The target was Ribonuclease P protein component 2 from Candidatus Bathyarchaeota archaeon.

Target sequence: MPERLRRRYLAIKLETEETFEKRKIINAIWDSIYQLFGEYGASKTGLSMIEHKEEKLLILRCHHKAVDMVRAAIAFITKIEDKPIAMHVIAVSGTIKALRRKITLTKGT

Starting minibinder: EELSEEEKEIAEEIVRFVVSVIRKNMGEDQAEEALERLVKRLKSEEKRGPIGEKFADLIEEALEQ

This is the structural model for those sequences.
Amino acid sequence: MPERLRRRYLAIKLETEETFEKRKIINAIWDSIYQLFGEYGASKTGLSMIEHKEEKLLILRCHHKAVDMVRAAIAFITKIEDKPIAMHVIAVSGTIKALRRKITLTKGT
Amino acid sequence: EELSEEEKEIAEEIVRFVVSVIRKNMGEDQAEEALERLVKRLKSEEKRGPIGEKFADLIEEALEQ
């Protein structure tokens, strides 16, 4: 089925005064997905992180049908290592190129 | 350590969205079990503080409807 092969990319702005390794952030997202949806639900996300040099921006890839699960998991995170953090999905796109364009427009003033 | 009115409104929006996604991705009985499990976990995580307590309260309200 063509739809099973489609991916979505999410740009997530990190609101925190701390500098976290992005691995810690992705692990917190996985933990949230497990809490909300269990192992079976988590296995269906296809979630992975795309490397991006900007410190306060995280780029994720997941299956197109899992976008809402990932958004819910992210919204539910309020802290990492006992330090407050808010994460905001600022863009969603079907290609990384389109996502990067949306990020530039969102950050431009 | 009290939540501001803005934080309470944000928590309500977050919980409403999270509950709706859980209910869409599971059958009715499975979603209720998942939400009950989530409430229990949130109540045991004392270090989340007031926002975690608010999440638990809001989810319990959703279960009672």

All structures and binding effects here were computed rather than measured, so they could be mistaken.

## Mutant 1: V21A/N25H/K47N

The predicted consequence of V21A/N25H/K47N was a loss in binding. In binder helix 1, Val21 had nestled among the target's Phe37, Asp68, Met69 and Ala72, whereas alanine reached only Phe37. The binder's loop residue Lys47 had made a backbone hydrogen bond to target Lys79, which asparagine merely grazed. Binder His25 kept the old contact with target Met69 and added packing and a hydrogen bond to Asp68, but the combination still lost, and the starting design stayed the baseline.

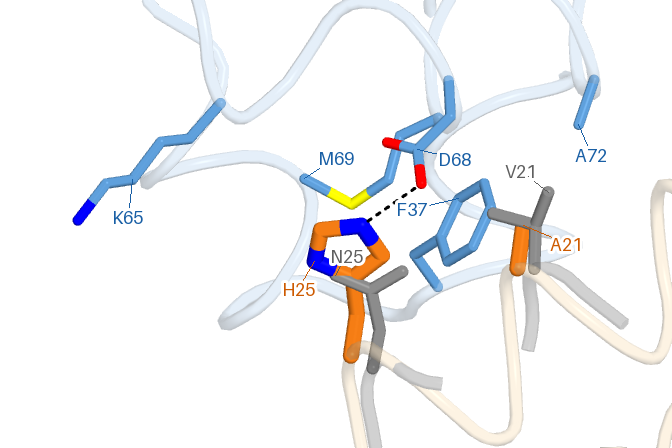
V21A and N25H beside target Phe37, Lys65, Asp68, Met69 and Ala72, with old side chains gray, new ones orange and target residues blue. The close-ups each come from a single predicted structure, whose polar contacts are dashed; some don't hold up in repeat predictions, and the text doesn't count them.

## Mutant 2: V21A

Evaluated alone, V21A was predicted to bind far more weakly than the baseline. Alanine again touched only target Phe37, and binder Ile14 also came off target Phe76. Removing valine's two methyl groups probably left a gap in the interface. The milder loss in mutant 1 suggested that its other replacements had partly compensated.

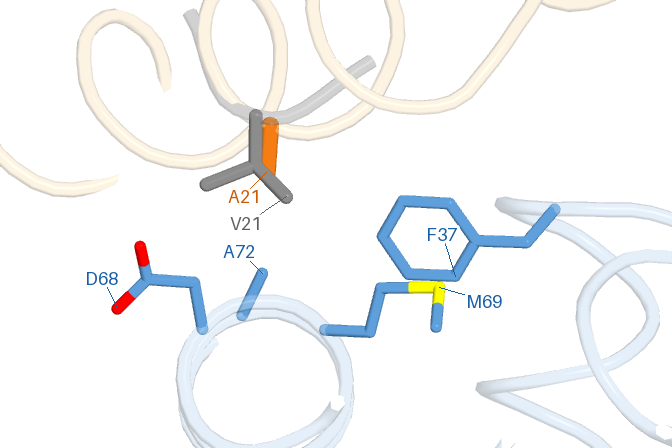
V21A with target Phe37, Asp68, Met69 and Ala72.

## Mutant 3: I10R/F17V/N25H

The prediction for I10R/F17V/N25H was stronger binding. All three sat in binder helix 1. Asn25 had only rested against target Met69, while His25 also packed against Asp68 and hydrogen-bonded to it, a natural pairing of an imidazole donor with a carboxylate.

Binder Phe17 had covered target Asp68, Arg71 and Ala72, but valine only brushed Ala72, and binder Val18 lost its contact there. Position 10 had no steady target contact before or after. His25 was a plausible source of the gain, though it was never introduced alone. All three replacements went into the new baseline.

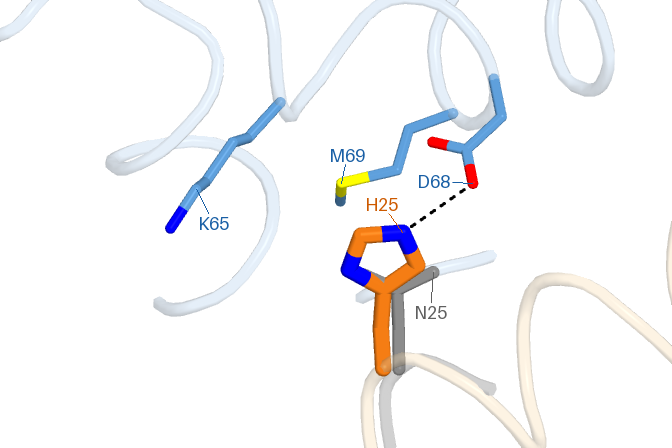
N25H with target Lys65, Asp68 and Met69.

## Mutant 4: M26L

The deal with M26L was that predicted binding stayed about the same. Met26, in the loop after binder helix 1, had lain against target Phe37, and leucine only skimmed that ring. Keeping a medium-sized hydrophobic side chain was apparently enough. The baseline retained methionine.

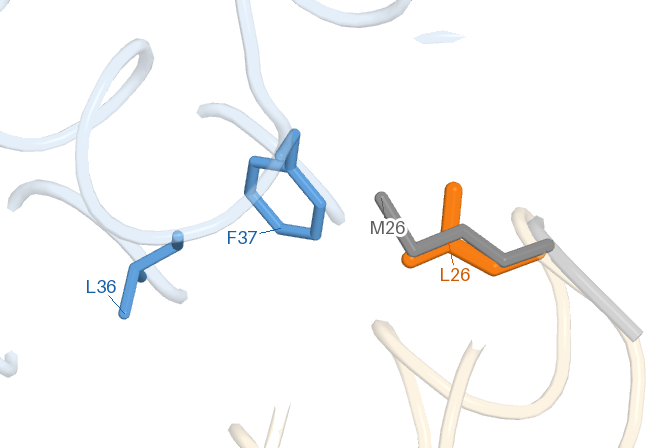
M26L near target Leu36 and Phe37.

## Mutant 5: V18A/I22Q/F55M

Carrying V18A/I22Q/F55M, the binder was expected to attach far less firmly. In helix 1, Val18 had touched target Leu36 and Phe76, while alanine met Phe37 instead. Binder Ile22 had packed against target Leu36 and Phe37, which polar glutamine hardly reached. In helix 3, methionine kept Phe55's contact with target Phe76 but lost Thr78.

The binder shifted, bringing its Arg10, Ile14 and Val17 against target Ala75, Leu36 and Asp68, respectively. Meanwhile, binder Val21 left target Asp68 and Ala72, and binder Lys24 lost its salt bridge to Asp68. A poorer hydrophobic fit seemed likely, but no single replacement could be blamed.

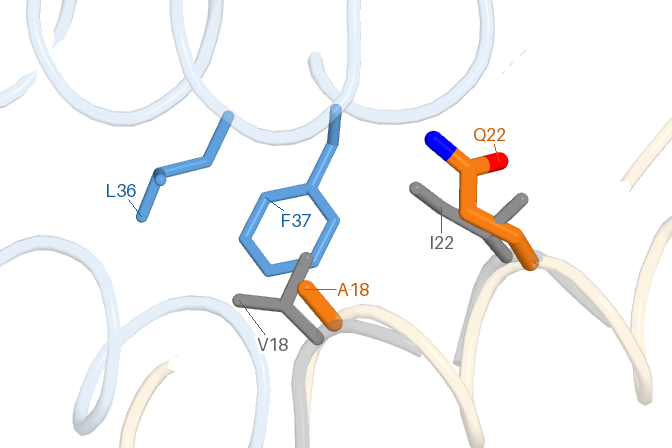
V18A and I22Q near target Leu36 and Phe37, with the old binder laid onto the new pose.

## Mutant 6: I14M/K24S/M26W

For I14M/K24S/M26W, the computed result was a large loss in binding. In the baseline, binder Ile14 had sat against target Ala75 and Phe76, Lys24 had paired with target Asp68, and Met26 had touched target Phe37. The mutant could not be placed reliably on the target, so there were no new contacts to interpret. Serine lacked the charge for a salt bridge and tryptophan may have been too bulky, but their effects could not be separated from that of I14M.

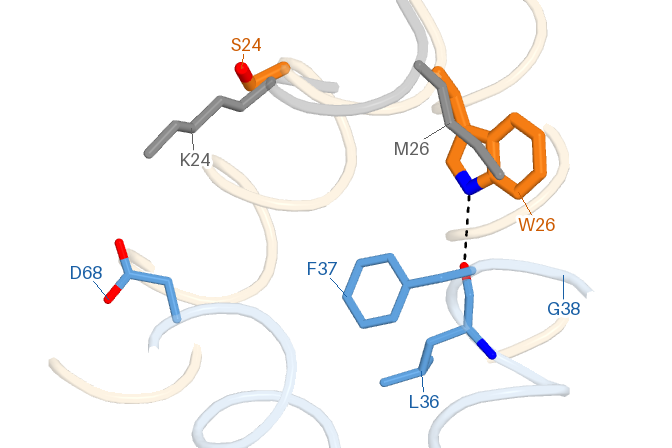
M26W and K24S with target Leu36, Phe37, Gly38 and Asp68.

## Mutant 7: V21A

Evaluated again, now on the I10R/F17V/N25H baseline, V21A gave weaker predicted binding. As before, alanine held on to target Phe37 but gave up Asp68, Met69 and Ala72. The penalty was milder than in mutant 2, yet alanine seemed too small in either background.

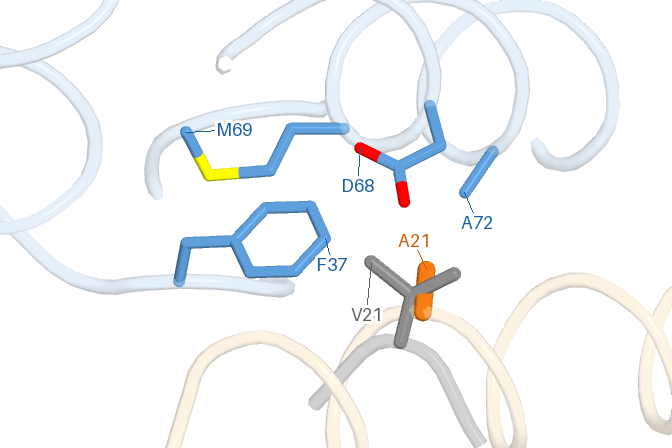
V21A beside target Phe37, Asp68, Met69 and Ala72.

## Mutant 8: K24N/H25Q/F55M

K24N/H25Q/F55M was predicted to weaken binding greatly. Binder Lys24 and His25 had both engaged target Asp68, through a salt bridge and a hydrogen bond. Asn24 found no steady partner, and Gln25 only grazed target Gly41, Lys44 and Met69. Binder Met55 again kept target Phe76 without Thr78.

The pose moved, with binder Val17 gaining target Asp68 and binder Val18 gaining target Phe37. The binder's Val21 lost target Asp68 and Ala72, and its Arg41 lost target Gln35. Removing the carboxylate's polar partners probably hurt, although F55M, shared with mutant 5, could also have contributed.

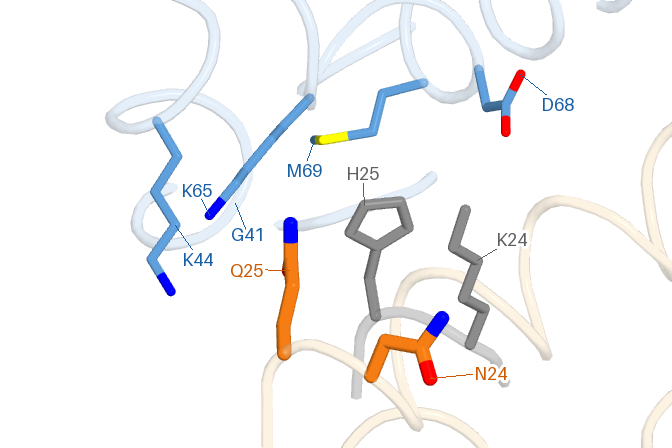
H25Q and K24N with target Gly41, Lys44, Lys65, Asp68 and Met69.

## Mutant 9: M26D

The story with M26D was much worse predicted binding. Methionine's packing against target Phe37 disappeared, and aspartate made no lasting contact in its place. Binder Val21 also lost target Ala72, and binder His25 lost both its packing and its hydrogen bond with target Asp68. Since leucine had been tolerated, the likely problem was a short, charged side chain beside an aromatic surface that could not replace the water around it.

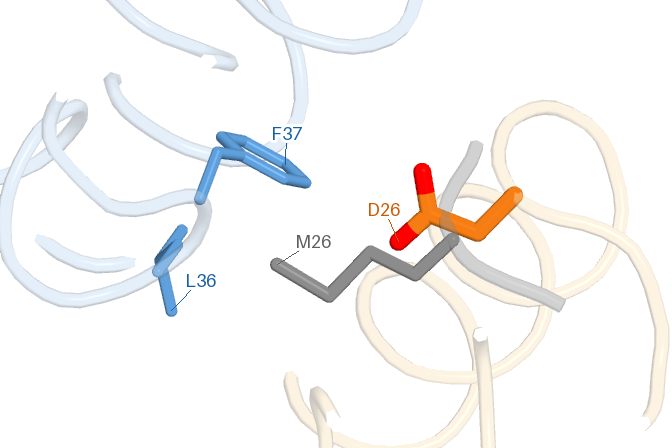
M26D near target Leu36 and Phe37.

## Mutant 10: L38E

With L38E, the binder was expected to hold the target far less firmly. Leu38, in binder helix 2, had spanned target Leu36 and Phe76, and no dependable binding arrangement emerged for the mutant. Burying a carboxylate against such nonpolar residues is usually costly, which could explain the result.

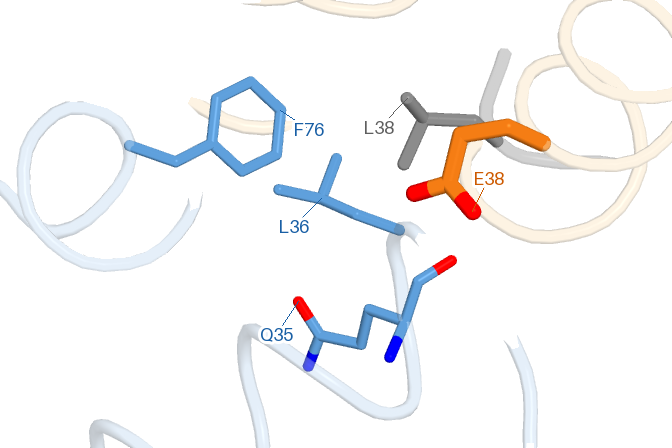
L38E with target Gln35, Leu36 and Phe76.

## Mutant 11: V21L

The modelled effect of V21L on binding was a large loss. Leucine kept valine's contacts with target Asp68 and Ala72 and reached Arg71, but abandoned Phe37 and Met69. Binder His25 lost its hydrogen bond to target Asp68, and binder Arg41 came away from target Gln35. Together with the alanine mutants, this suggested that the site needed valine's size and shape as well as its hydrophobicity.

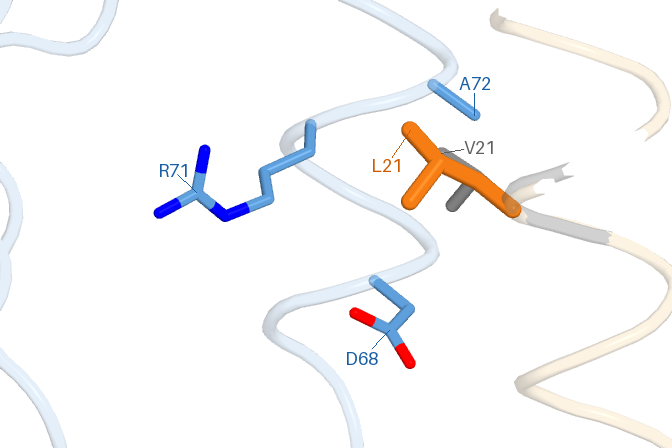
V21L beside target Asp68, Arg71 and Ala72, with the old binder laid onto the new pose.

## Mutant 12: I14M

Evaluated by itself, I14M was computed to bind far more weakly than the baseline. Ile14, in binder helix 1, had fitted against target Ala75 and Phe76, while the mutant's position on the target was uncertain. Flexible, unbranched methionine may have filled that space poorly. This replacement alone was enough to produce a large loss like that of mutant 6.

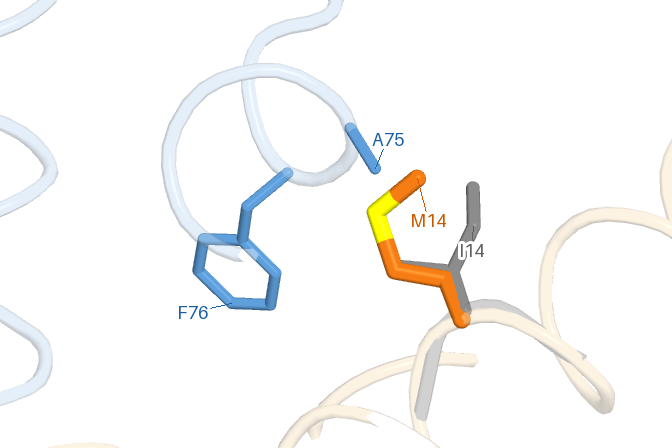
I14M near target Ala75 and Phe76, with the mutant laid onto the earlier design's pose.

## Mutant 13: K24R/R41Y/R48M

The prediction for K24R/R41Y/R48M was greatly weakened binding. Binder Lys24 had formed the salt bridge with target Asp68. Arg41, in binder helix 2, had packed against target Gln35 and hydrogen-bonded to its backbone, while the binder's loop residue Arg48 had lightly touched target Lys79. The mutant gave no trustworthy complex, so the cause stayed unresolved. Arginine preserved the charge at position 24, but that did not prove it harmless.

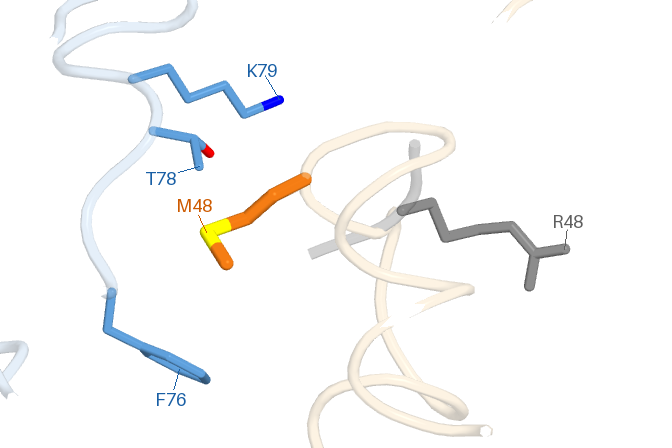
R48M near target Phe76, Thr78 and Lys79, with the mutant laid onto the earlier design's pose.

## Mutant 14: I14F

The upshot of I14F was far worse predicted binding. Isoleucine's fit against target Ala75 and Phe76 again gave way to a complex too uncertain to read. Methionine and phenylalanine were both hydrophobic and both fared badly, so binder position 14 probably needed a compact, branched shape.

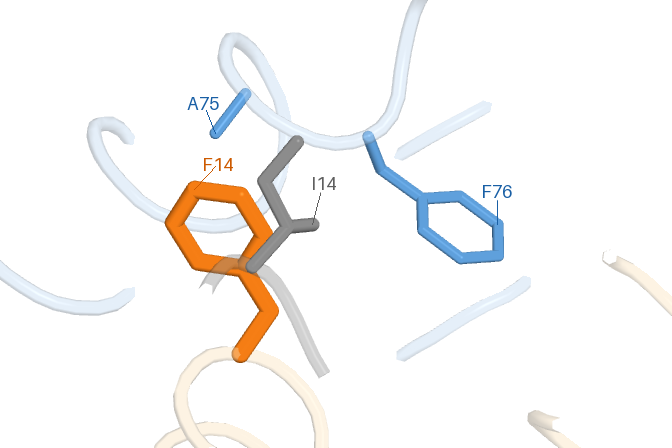
I14F with target Ala75 and Phe76.

## Mutant 15: G27S

Carrying G27S, the binder was predicted to attach more firmly. Neither glycine nor serine made steady contact with the target, so direct contacts did not explain the gain. The position followed Met26 in the binder's loop, where serine may have reduced backbone flexibility and steadied nearby interface residues. G27S joined the baseline.

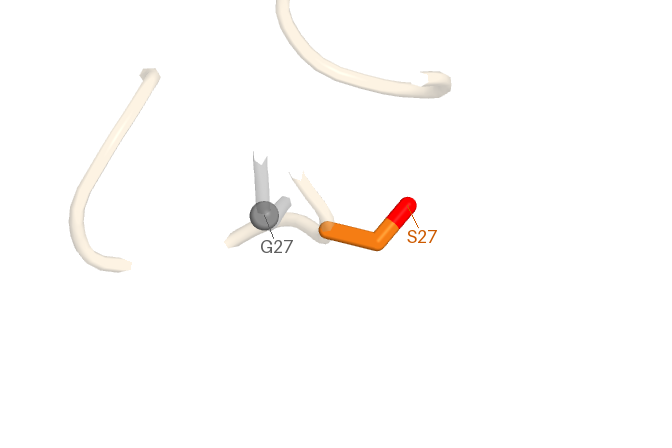
G27S, with no target residue close enough to be drawn.

## Mutant 16: D57E

D57E made no appreciable difference to computed binding. Neither side chain at this position in binder helix 3 engaged the target steadily, and the replacement kept the charge while adding only a methylene group. Asp57 stayed in the baseline.

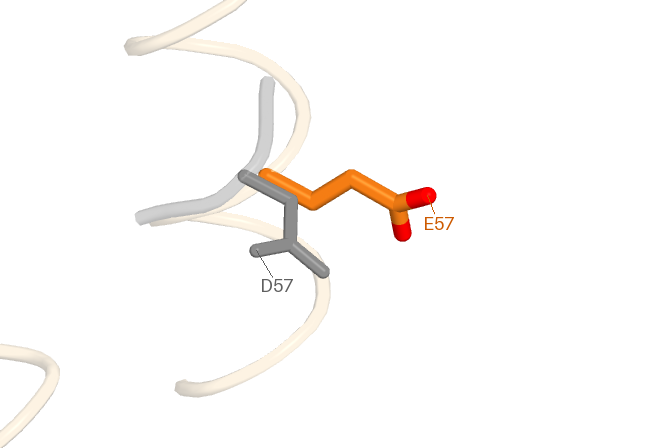
D57E, with no target residue near enough to show.

## Mutant 17: R48I

When evaluated, R48I was predicted to bind about as strongly as the baseline. In the G27S background, binder Arg48 had hydrogen-bonded to target Thr78 and the backbone of Phe76. Isoleucine lost those bonds and only brushed target Lys79, while binder Val18 regained contact with target Phe76. That packing may have compensated, or the loop's hydrogen bonds may have been worth little in competition with water. The replacement was not kept.

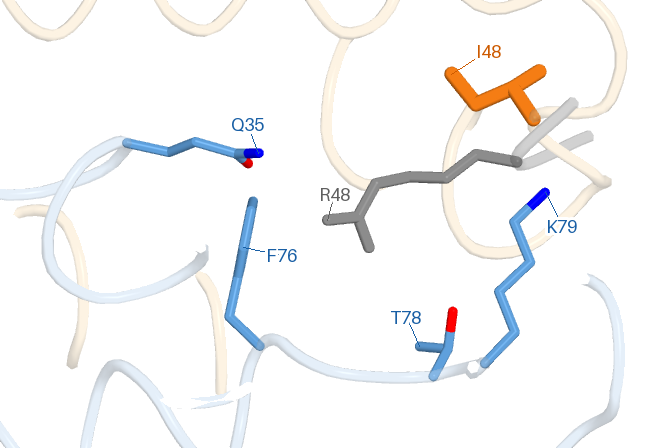
R48I with target Gln35, Phe76, Thr78 and Lys79.

## The resulting design

The best design was mutant 15, which carried I10R/F17V/N25H/G27S. It was predicted to bind better than the starting minibinder, with a confidently modelled interface.

Final sequence: EELSEEEKERAEEIVRVVVSVIRKHMSEDQAEEALERLVKRLKSEEKRGPIGEKFADLIEEALEQ

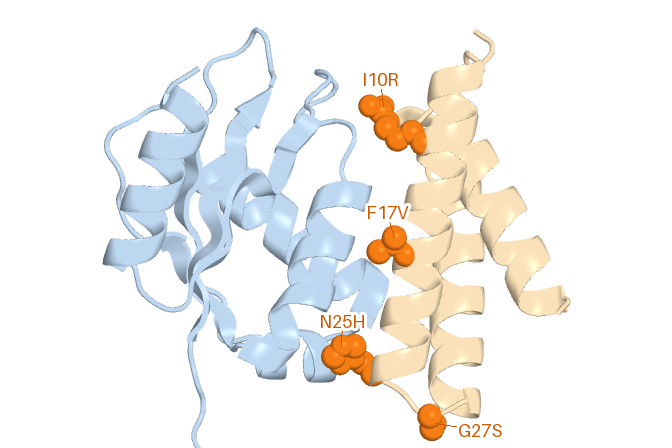
The whole final complex, with the target pale blue, the binder pale orange and the side chains that differ from the start as orange spheres.

## What the predictions favored

The predictions favored closely fitted hydrophobic side chains over the target's Leu36, Phe37, Met69, Ala72, Ala75 and Phe76. On the binder, the clearest preferences were for compact, beta-branched Ile14 and Val21, nonpolar Leu38, and methionine or leucine at position 26. Binder Val18, Ile22, Leu42, Ile51 and Phe55 completed that surface and extended it to target Thr78, while binder Arg41 lay against target Gln35, though none of these was tested alone.

At target Asp68, the favored designs offered a positive charge and a hydrogen-bond partner, binder Lys24 and His25, with the evidence coming from combined replacements. In the neighboring binder loop, serine was preferred to glycine at position 27, while positions 48 and 57 tolerated the single replacements tried.

The changes to avoid, by these predictions, were shrinking or enlarging binder Val21, putting a longer or aromatic side chain at position 14, and placing an acidic residue at position 26 or 38 against the target's hydrophobic surface.